The target was a DRTGG domain-containing protein from an Erysipelotrichaceae bacterium, possibly a single domain of it: MKISELIEKTGFSLATRNLETEAEVTGVYCGDLLSWVMGRGEPGQAWITVQVHNNVIAVALLREFSCVIIADGAMVSEDLIQKAEEEQLVLIESKLPVYETAQKLNALGL

The starting binder was a 113-residue nanobody: EVQLVESGGGVVQPGGSLRLSCVASRIIPRLKRVAWYRQTPGNQRDWLATIFPVLGPMYADSVKGRFTVSRDNAKNTVYLQMNSLRPEDTALYYCRDMINKYWGQGTLVTVSS

Folding the sequences together gives this model.
Amino acid sequence: MKISELIEKTGFSLATRNLETEAEVTGVYCGDLLSWVMGRGEPGQAWITVQVHNNVIAVALLREFSCVIIADGAMVSEDLIQKAEEEQLVLIESKLPVYETAQKLNALGL
Amino acid sequence: EVQLVESGGGVVQPGGSLRLSCVASRIIPRLKRVAWYRQTPGNQRDWLATIFPVLGPMYADSVKGRFTVSRDNAKNTVYLQMNSLRPEDTALYYCRDMINKYWGQGTLVTVSS
Repeated sequence: MKISELIEKTGFSLATRNLETEAEVTGVYCGDLLSWVMGRGEPGQAWITVQVHNNVIAVALLREFSCVIIADGAMVSEDLIQKAEEEQLVLIESKLPVYETAQKLNALGL
Repeated sequence: EVQLVESGGGVVQPGGSLRLSCVASRIIPRLKRVAWYRQTPGNQRDWLATIFPVLGPMYADSVKGRFTVSRDNAKNTVYLQMNSLRPEDTALYYCRDMINKYWGQGTLVTVSS
């Protein structure tokens, strides 16, 4: 499933509006503890987290995630969006808590 | 065809220093996101450091304070400065272009008395 299809079917908001959304989403990873994410994340996964620190960008790119979904309405600053766009990481926002955000992706077959 | 070449490896005493270089071929006109890894026999490659074009350098906990990654855009080169080297730093060191997914061939670092 492409990121663009995921956004359309979930109704989540694209925060990085200047990035293309053509990459494939091959799975989902949920977690906020960056050391665990660094050990367990796999390429192509969409990463669901409530973390909004710049290290989110670094971890996502090191694990080669397809996108990051910031859940639970956590505040995504303009500075984080700009840095993510410049590093070519797609950020998506969900107002749903982590479990319900994951349920929407699971319902899409992810 | 070779896209990345590491150099600067060698034999050094404990507590010593080495500077590794990662030089890109013309196929990669400008290095952007570049990571350093190392590998010991029988193990997976361990991430050490990455230099991001915007976020700057980041380091694994095992090398913070001892290793420094930097870039020289004029030479299209990324460096890994390794200080206070220990016997456990003995490994084959690789750079990776994280944008184009290229690996270098590796340069051997041996830390022994």

The target site comprised helical residues Asn54, Ile57, Ala58, Leu61, Leu62, Lys83, Glu86 and Glu87, with Glu64 and Gln88 in loops. The binder engaged it through CDR2, Arg33 of CDR1, framework Trp47 and part of CDR3. Numbering is sequential along each chain and follows no antibody scheme. All structures and outcomes were computed predictions, and none was measured at the bench. Each candidate was made by mutating the best design so far, the baseline, and was compared with it.

The first candidate, p.Arg33Tyr/p.Met58Asp, was expected to hurt binding. In the starting binder, Arg33 lay against target Leu61 and held target Glu87 through a salt bridge and a hydrogen bond to its backbone, while Met58 of CDR2 touched target Ala58. The candidate could not be placed reliably. Either the lost positive charge or the new acid beside a nonpolar surface may have been responsible.

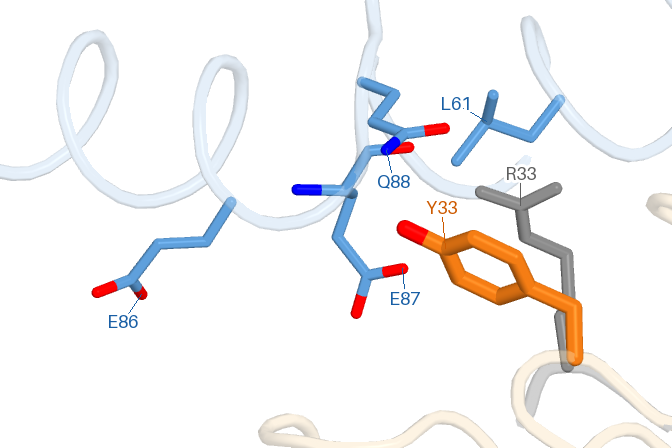
The p.Arg33Tyr variant laid onto the earlier pose near target Leu61 and Glu87, with the old side chain gray, the new one orange and target residues blue. Each close-up shows one of several predicted models, with close polar atoms joined by dashes; the description keeps to bonds found in a majority of the models.

On its own, p.Met58His was expected to help. Histidine touched target Ala58 just as methionine had, so the contacts did not explain the gain. This candidate became the baseline.

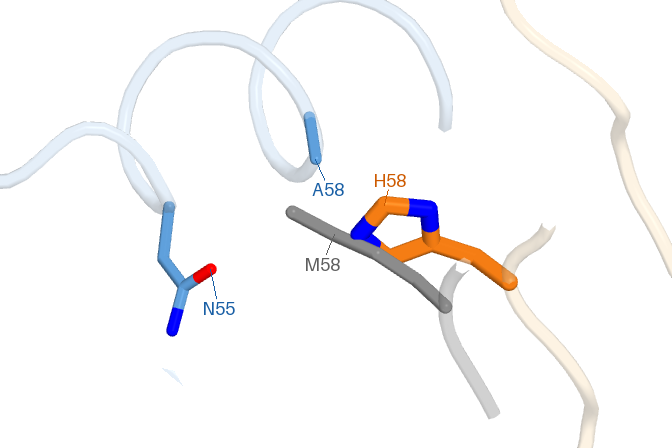
The p.Met58His mutation beside target Asn55 and Ala58.

In CDR2, p.Pro53Phe was expected to help greatly. Proline had rested against target Glu87, whereas phenylalanine lay against Glu86 and hydrogen-bonded to Glu87 through its backbone. Proline has no amide hydrogen to donate, which plausibly explained the difference. Binder Arg33 gained a salt bridge to Glu87, as in the starting design, Val54 reached target Lys83, and His58 reached target Leu62, although binder Arg96 and Met98 lost touch with target Glu64. Phe53 joined His58 in the baseline.

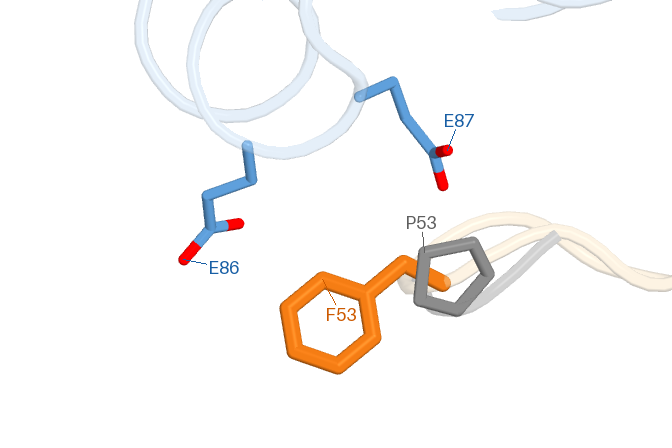
The p.Pro53Phe mutation beside target Glu86 and Glu87.

Shortening a nearby CDR2 side chain with p.Leu55Ala was expected to hurt severely. Leucine had nestled among target Asn54, Ile57, Ala58 and Glu87, with a backbone hydrogen bond to Glu87. With alanine, no dependable complex emerged, probably because a methyl group could not fill that largely nonpolar space.

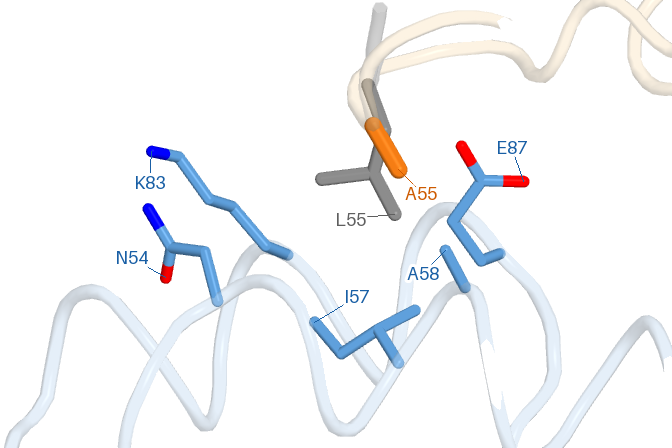
The p.Leu55Ala mutation among target Asn54, Ile57, Ala58, Lys83 and Glu87.

For p.Thr50Pro, at the start of CDR2, the expectation was considerable harm. Both residues touched target Leu62. Binder His58 lost that leucine, while Trp47 reached target Met38, and Arg96 and Met98 regained target Glu64. These shifts did not account for so large a penalty, though proline may have strained the binder's β-strand.

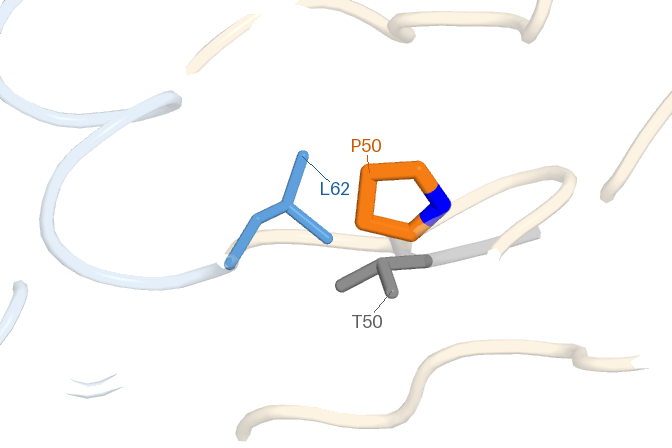
The p.Thr50Pro mutation beside target Leu62.

The pair p.Thr50Gln/p.Leu55Asn was expected to hurt badly. Polar amides replaced the threonine against target Leu62 and the leucine against target Ile57 and Ala58, and the binder's position became uncertain. Burying an amide against nonpolar residues is generally costly, but neither mutation was isolated.

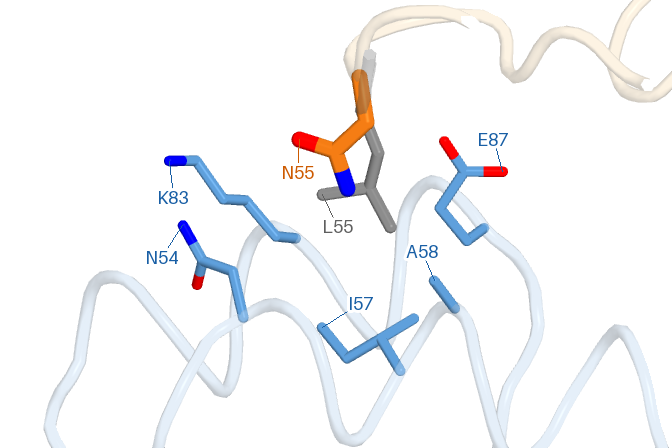
The p.Leu55Asn mutation, with the variant laid onto the earlier pose near target Asn54, Ile57, Ala58 and Glu87.

With p.Leu55Ile/p.Asn100Arg, little change was expected. Isoleucine kept the contacts with target Ile57, Ala58 and Glu87, including the backbone hydrogen bond, and exchanged target Asn54 for Lys83. Binder Arg33 lost its salt bridge, and position 100 in CDR3 had no lasting target contact before or after. The baseline was retained.

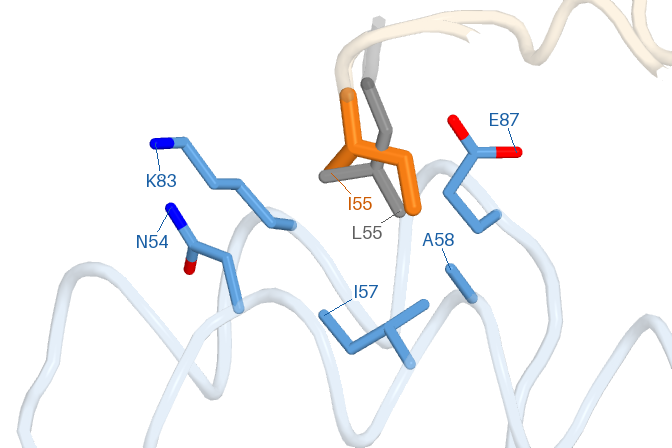
The p.Leu55Ile mutation among target Asn54, Ile57, Ala58, Lys83 and Glu87.

Introducing p.Phe52Asp into CDR2 was expected to hurt greatly. The aromatic ring had spanned target Ala58, Leu61, Leu62 and Glu87, and the mutant had no credible binding arrangement. Aspartate presumably left the hydrophobic patch uncovered while bringing a like charge toward Glu87.

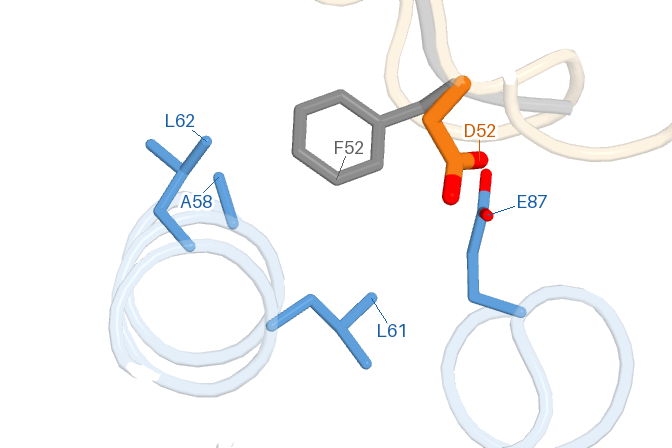
The p.Phe52Asp variant laid onto the earlier pose near target Ala58, Leu61, Leu62 and Glu87.

The single mutation p.Arg33Phe was expected to do serious harm. Phenylalanine could in principle lie against target Leu61, but it could supply neither arginine's charge nor its side-chain hydrogen bond to Glu87. No reliable pose was found, suggesting that nonpolar bulk alone was insufficient here.

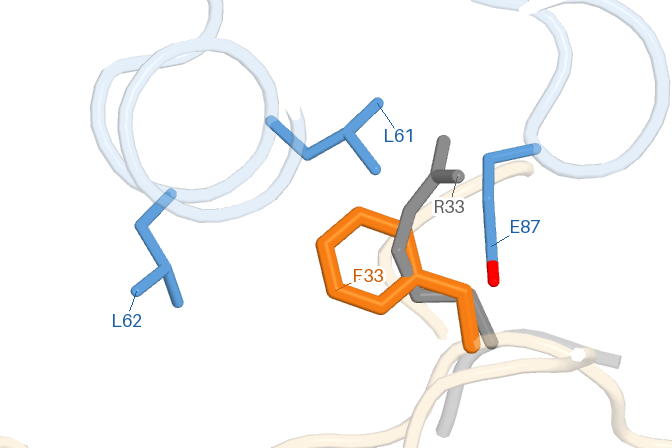
The p.Arg33Phe mutation near target Leu61, Leu62 and Glu87.

Tested alone, p.Asn100Arg was expected to make no appreciable difference. Neither side chain settled against the target, so the added charge apparently found no partner. The baseline kept Asn100.

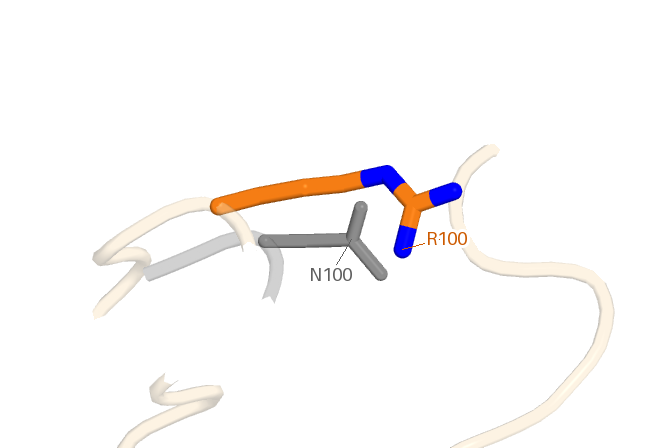
The p.Asn100Arg mutation, with no target residue close enough to be drawn.

By itself, p.Leu55Ile was expected neither to help nor to hurt. Isoleucine again met target Ile57, Ala58, Lys83 and Glu87 and preserved the backbone hydrogen bond, so it seemed an adequate substitute, though it was not adopted. The salt bridge from binder Arg33 again disappeared without evident cost, implying that arginine offered more than this ion pair.

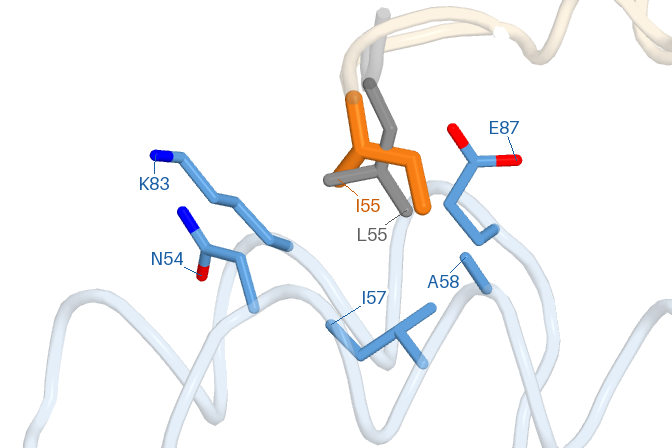
The lone p.Leu55Ile mutation among target Asn54, Ile57, Ala58, Lys83 and Glu87.

The candidate p.Phe53Pro/p.Met98Gly was expected to hurt markedly. The restored proline touched target Glu87 but lacked the backbone hydrogen bond and the Glu86 contact. Position 98 in CDR3 had no persistent contact as either residue. Binder His58 lost target Leu62, and Arg96 replaced Lys101 as the partner of target Glu64. Given the earlier result at position 53, proline was the likelier cause, although glycine may also have loosened CDR3.

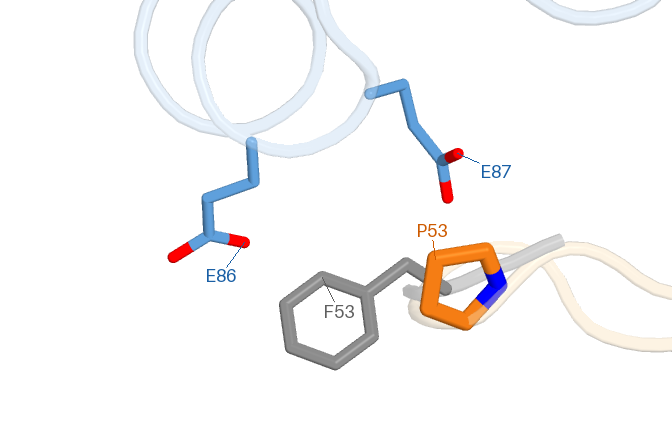
The p.Phe53Pro mutation beside target Glu86 and Glu87.

For p.Leu55Val, predicted binding stayed about level, and the baseline stood. Valine gave up target Asn54 and Ala58 but retained Ile57 and Glu87, kept the backbone hydrogen bond and reached Lys83. The salt bridges of binder Arg33 and Lys101 were lost. Together with leucine, isoleucine and alanine, this suggested that a branched aliphatic side chain mattered more than its exact shape.

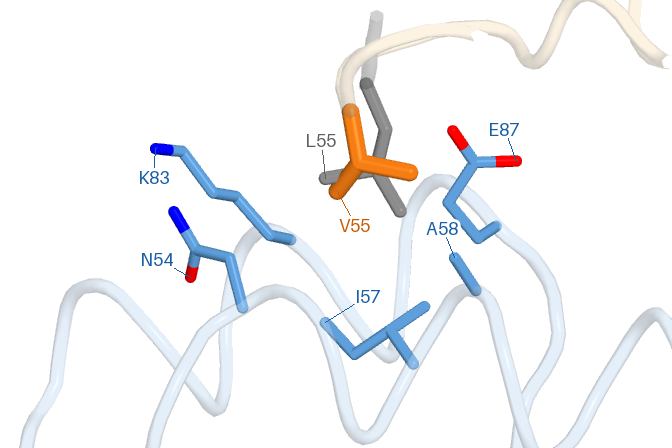
The p.Leu55Val mutation among target Asn54, Ile57, Ala58, Lys83 and Glu87.

Combining p.Arg33Asp/p.Val54Thr was expected to hurt severely. Binder Val54 in CDR2 had lain against target Lys83, Glu86 and Glu87, with a backbone hydrogen bond to Glu87. Threonine made that position more polar, while aspartate reversed the charge facing Glu87, and the complex could not be modelled with confidence. Repulsion was a plausible cause, but the mutations were not separated.

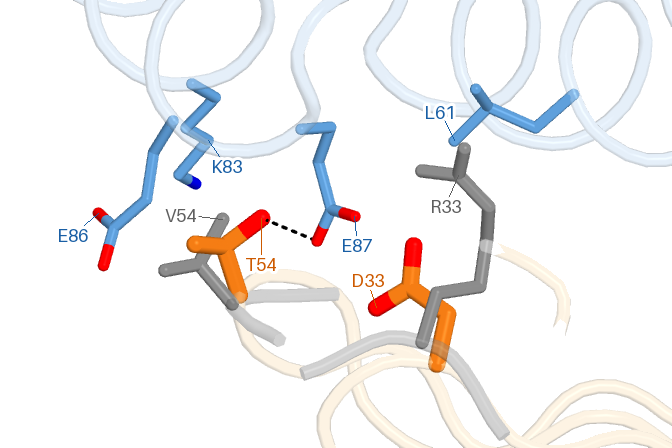
The p.Arg33Asp/p.Val54Thr mutations near target Leu61, Lys83, Glu86 and Glu87.

Substantial harm was expected from p.Val54Asn/p.Ile99Gln. The binder's new Asn54 hydrogen-bonded to target Glu86 and kept the backbone bond to Glu87, but lost valine's close packing. In CDR3, Gln99 likewise replaced isoleucine's nonpolar contact with target Gln88 by a hydrogen bond. Binder Leu55 lost both its packing and its backbone bond with Glu87, and Lys101 lost its salt bridge. The new polar bonds apparently did not repay these losses, although the share of each mutation remained unknown.

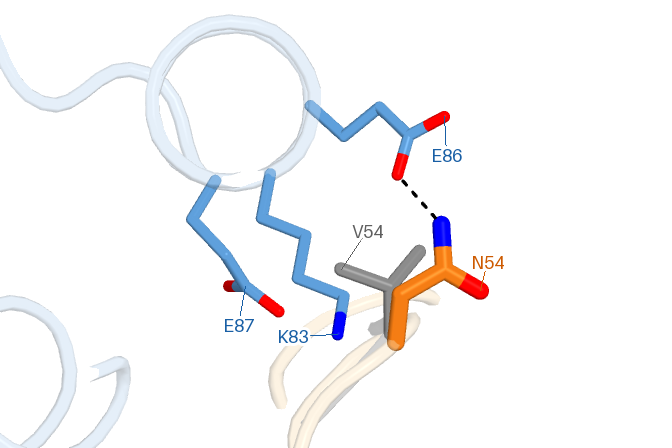
The p.Val54Asn mutation near target Lys83, Glu86 and Glu87.

The mutation p.His58Ile was expected to hurt. Histidine had touched target Ala58 and Leu62, whereas isoleucine reached only Leu62, and binder Arg33 lost its salt bridge. Since histidine had also surpassed methionine, hydrophobicity alone did not seem to be what this position favored.

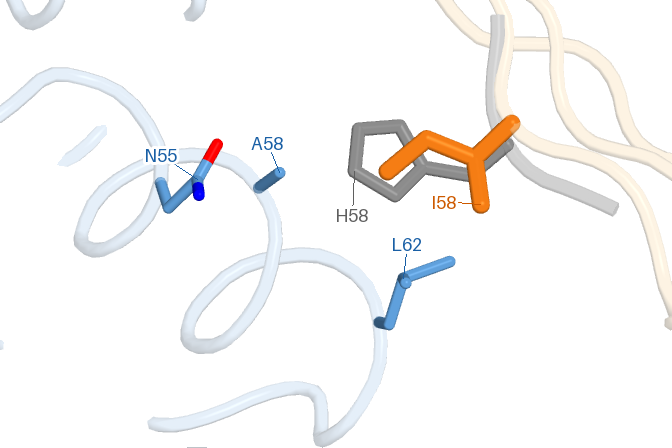
The p.His58Ile mutation near target Asn55, Ala58 and Leu62.

With p.Arg33Leu/p.Ile99Arg, the expected effect was strongly harmful. Leu33 kept the contact with target Leu61 but lost both polar links to Glu87. Arg99 lay against target Gln88 and hydrogen-bonded to it and to the Glu87 backbone. Binder Arg96 and Met98 regained target Glu64, while His58 lost target Leu62. An arginine reaching Glu87 from CDR3 thus seemed unable to stand in for Arg33, though it may have carried a cost of its own.

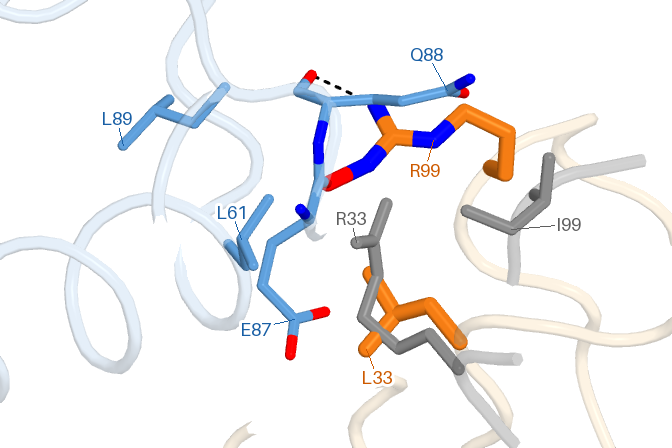
The p.Arg33Leu/p.Ile99Arg mutations near target Leu61, Glu87, Gln88 and Leu89.

The pair p.Gly56Pro/p.Asn100Arg was expected to help, and it became the baseline. Neither position made a sustained target contact before or after. Binder Arg96 regained its salt bridge to target Glu64 and Met98 settled against the same residue, while His58 lost target Ala58. Because Arg100 alone had been neutral, Pro56 was the more probable source of the gain, perhaps by stiffening CDR2, although it was never tested alone.

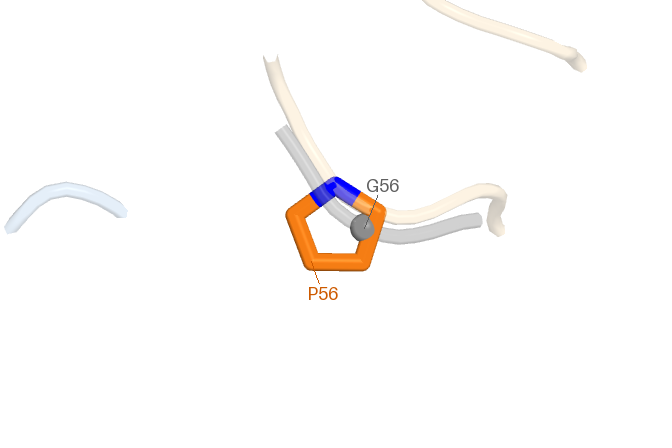
The p.Gly56Pro mutation, with no target residue close enough to be drawn.

The best design overall therefore carried p.Pro53Phe/p.Gly56Pro/p.Met58His/p.Asn100Arg. It was predicted to bind far better than the starting nanobody, and its interface was modelled with confidence.

Its sequence was: EVQLVESGGGVVQPGGSLRLSCVASRIIPRLKRVAWYRQTPGNQRDWLATIFFVLPPHYADSVKGRFTVSRDNAKNTVYLQMNSLRPEDTALYYCRDMIRKYWGQGTLVTVSS

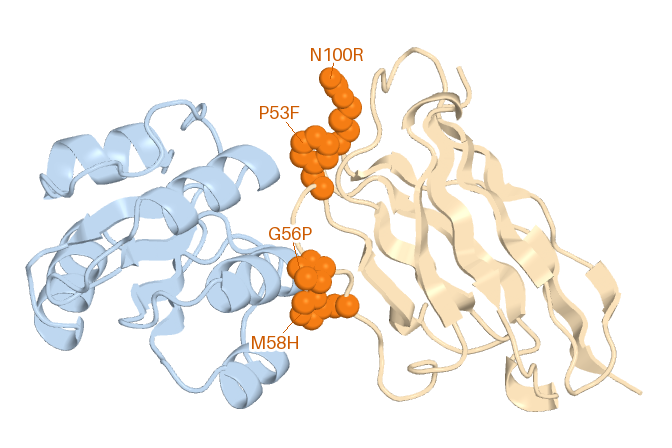
The whole final complex, with the target pale blue, the binder pale orange and the side chains that differ from the start as orange spheres.

Taken together, the predictions favored a binder that gripped target Glu87 while covering the nonpolar surface of target Ile57, Ala58, Leu61 and Leu62. The grip came from Arg33, every replacement of which, alone or paired, fared worse, and from the backbone of binder positions 53 to 55. Phenylalanine was preferred to proline at 53, and valine was retained at 54. The cover came from an aromatic Phe52 and a branched aliphatic residue at 55, whether leucine, isoleucine or valine, with Trp47, Thr50 and His58 against target Leu62. Proline at 56 appeared to lend indirect support.

In CDR3, binder Ile99 met target Gln88, and Arg96 and Lys101 paired with target Glu64, although those salt bridges came and went without tracking the outcome. Position 100 accepted asparagine or arginine. The predictions argued against removing Arg33, placing proline at 50 or 53, putting an acid at 52, shrinking 55 to alanine or using isoleucine at 58. Less certainly, since these mutations came in pairs, they also disfavored trading the nonpolar side chains at 54, 55 and 99 for polar ones, even where new hydrogen bonds formed.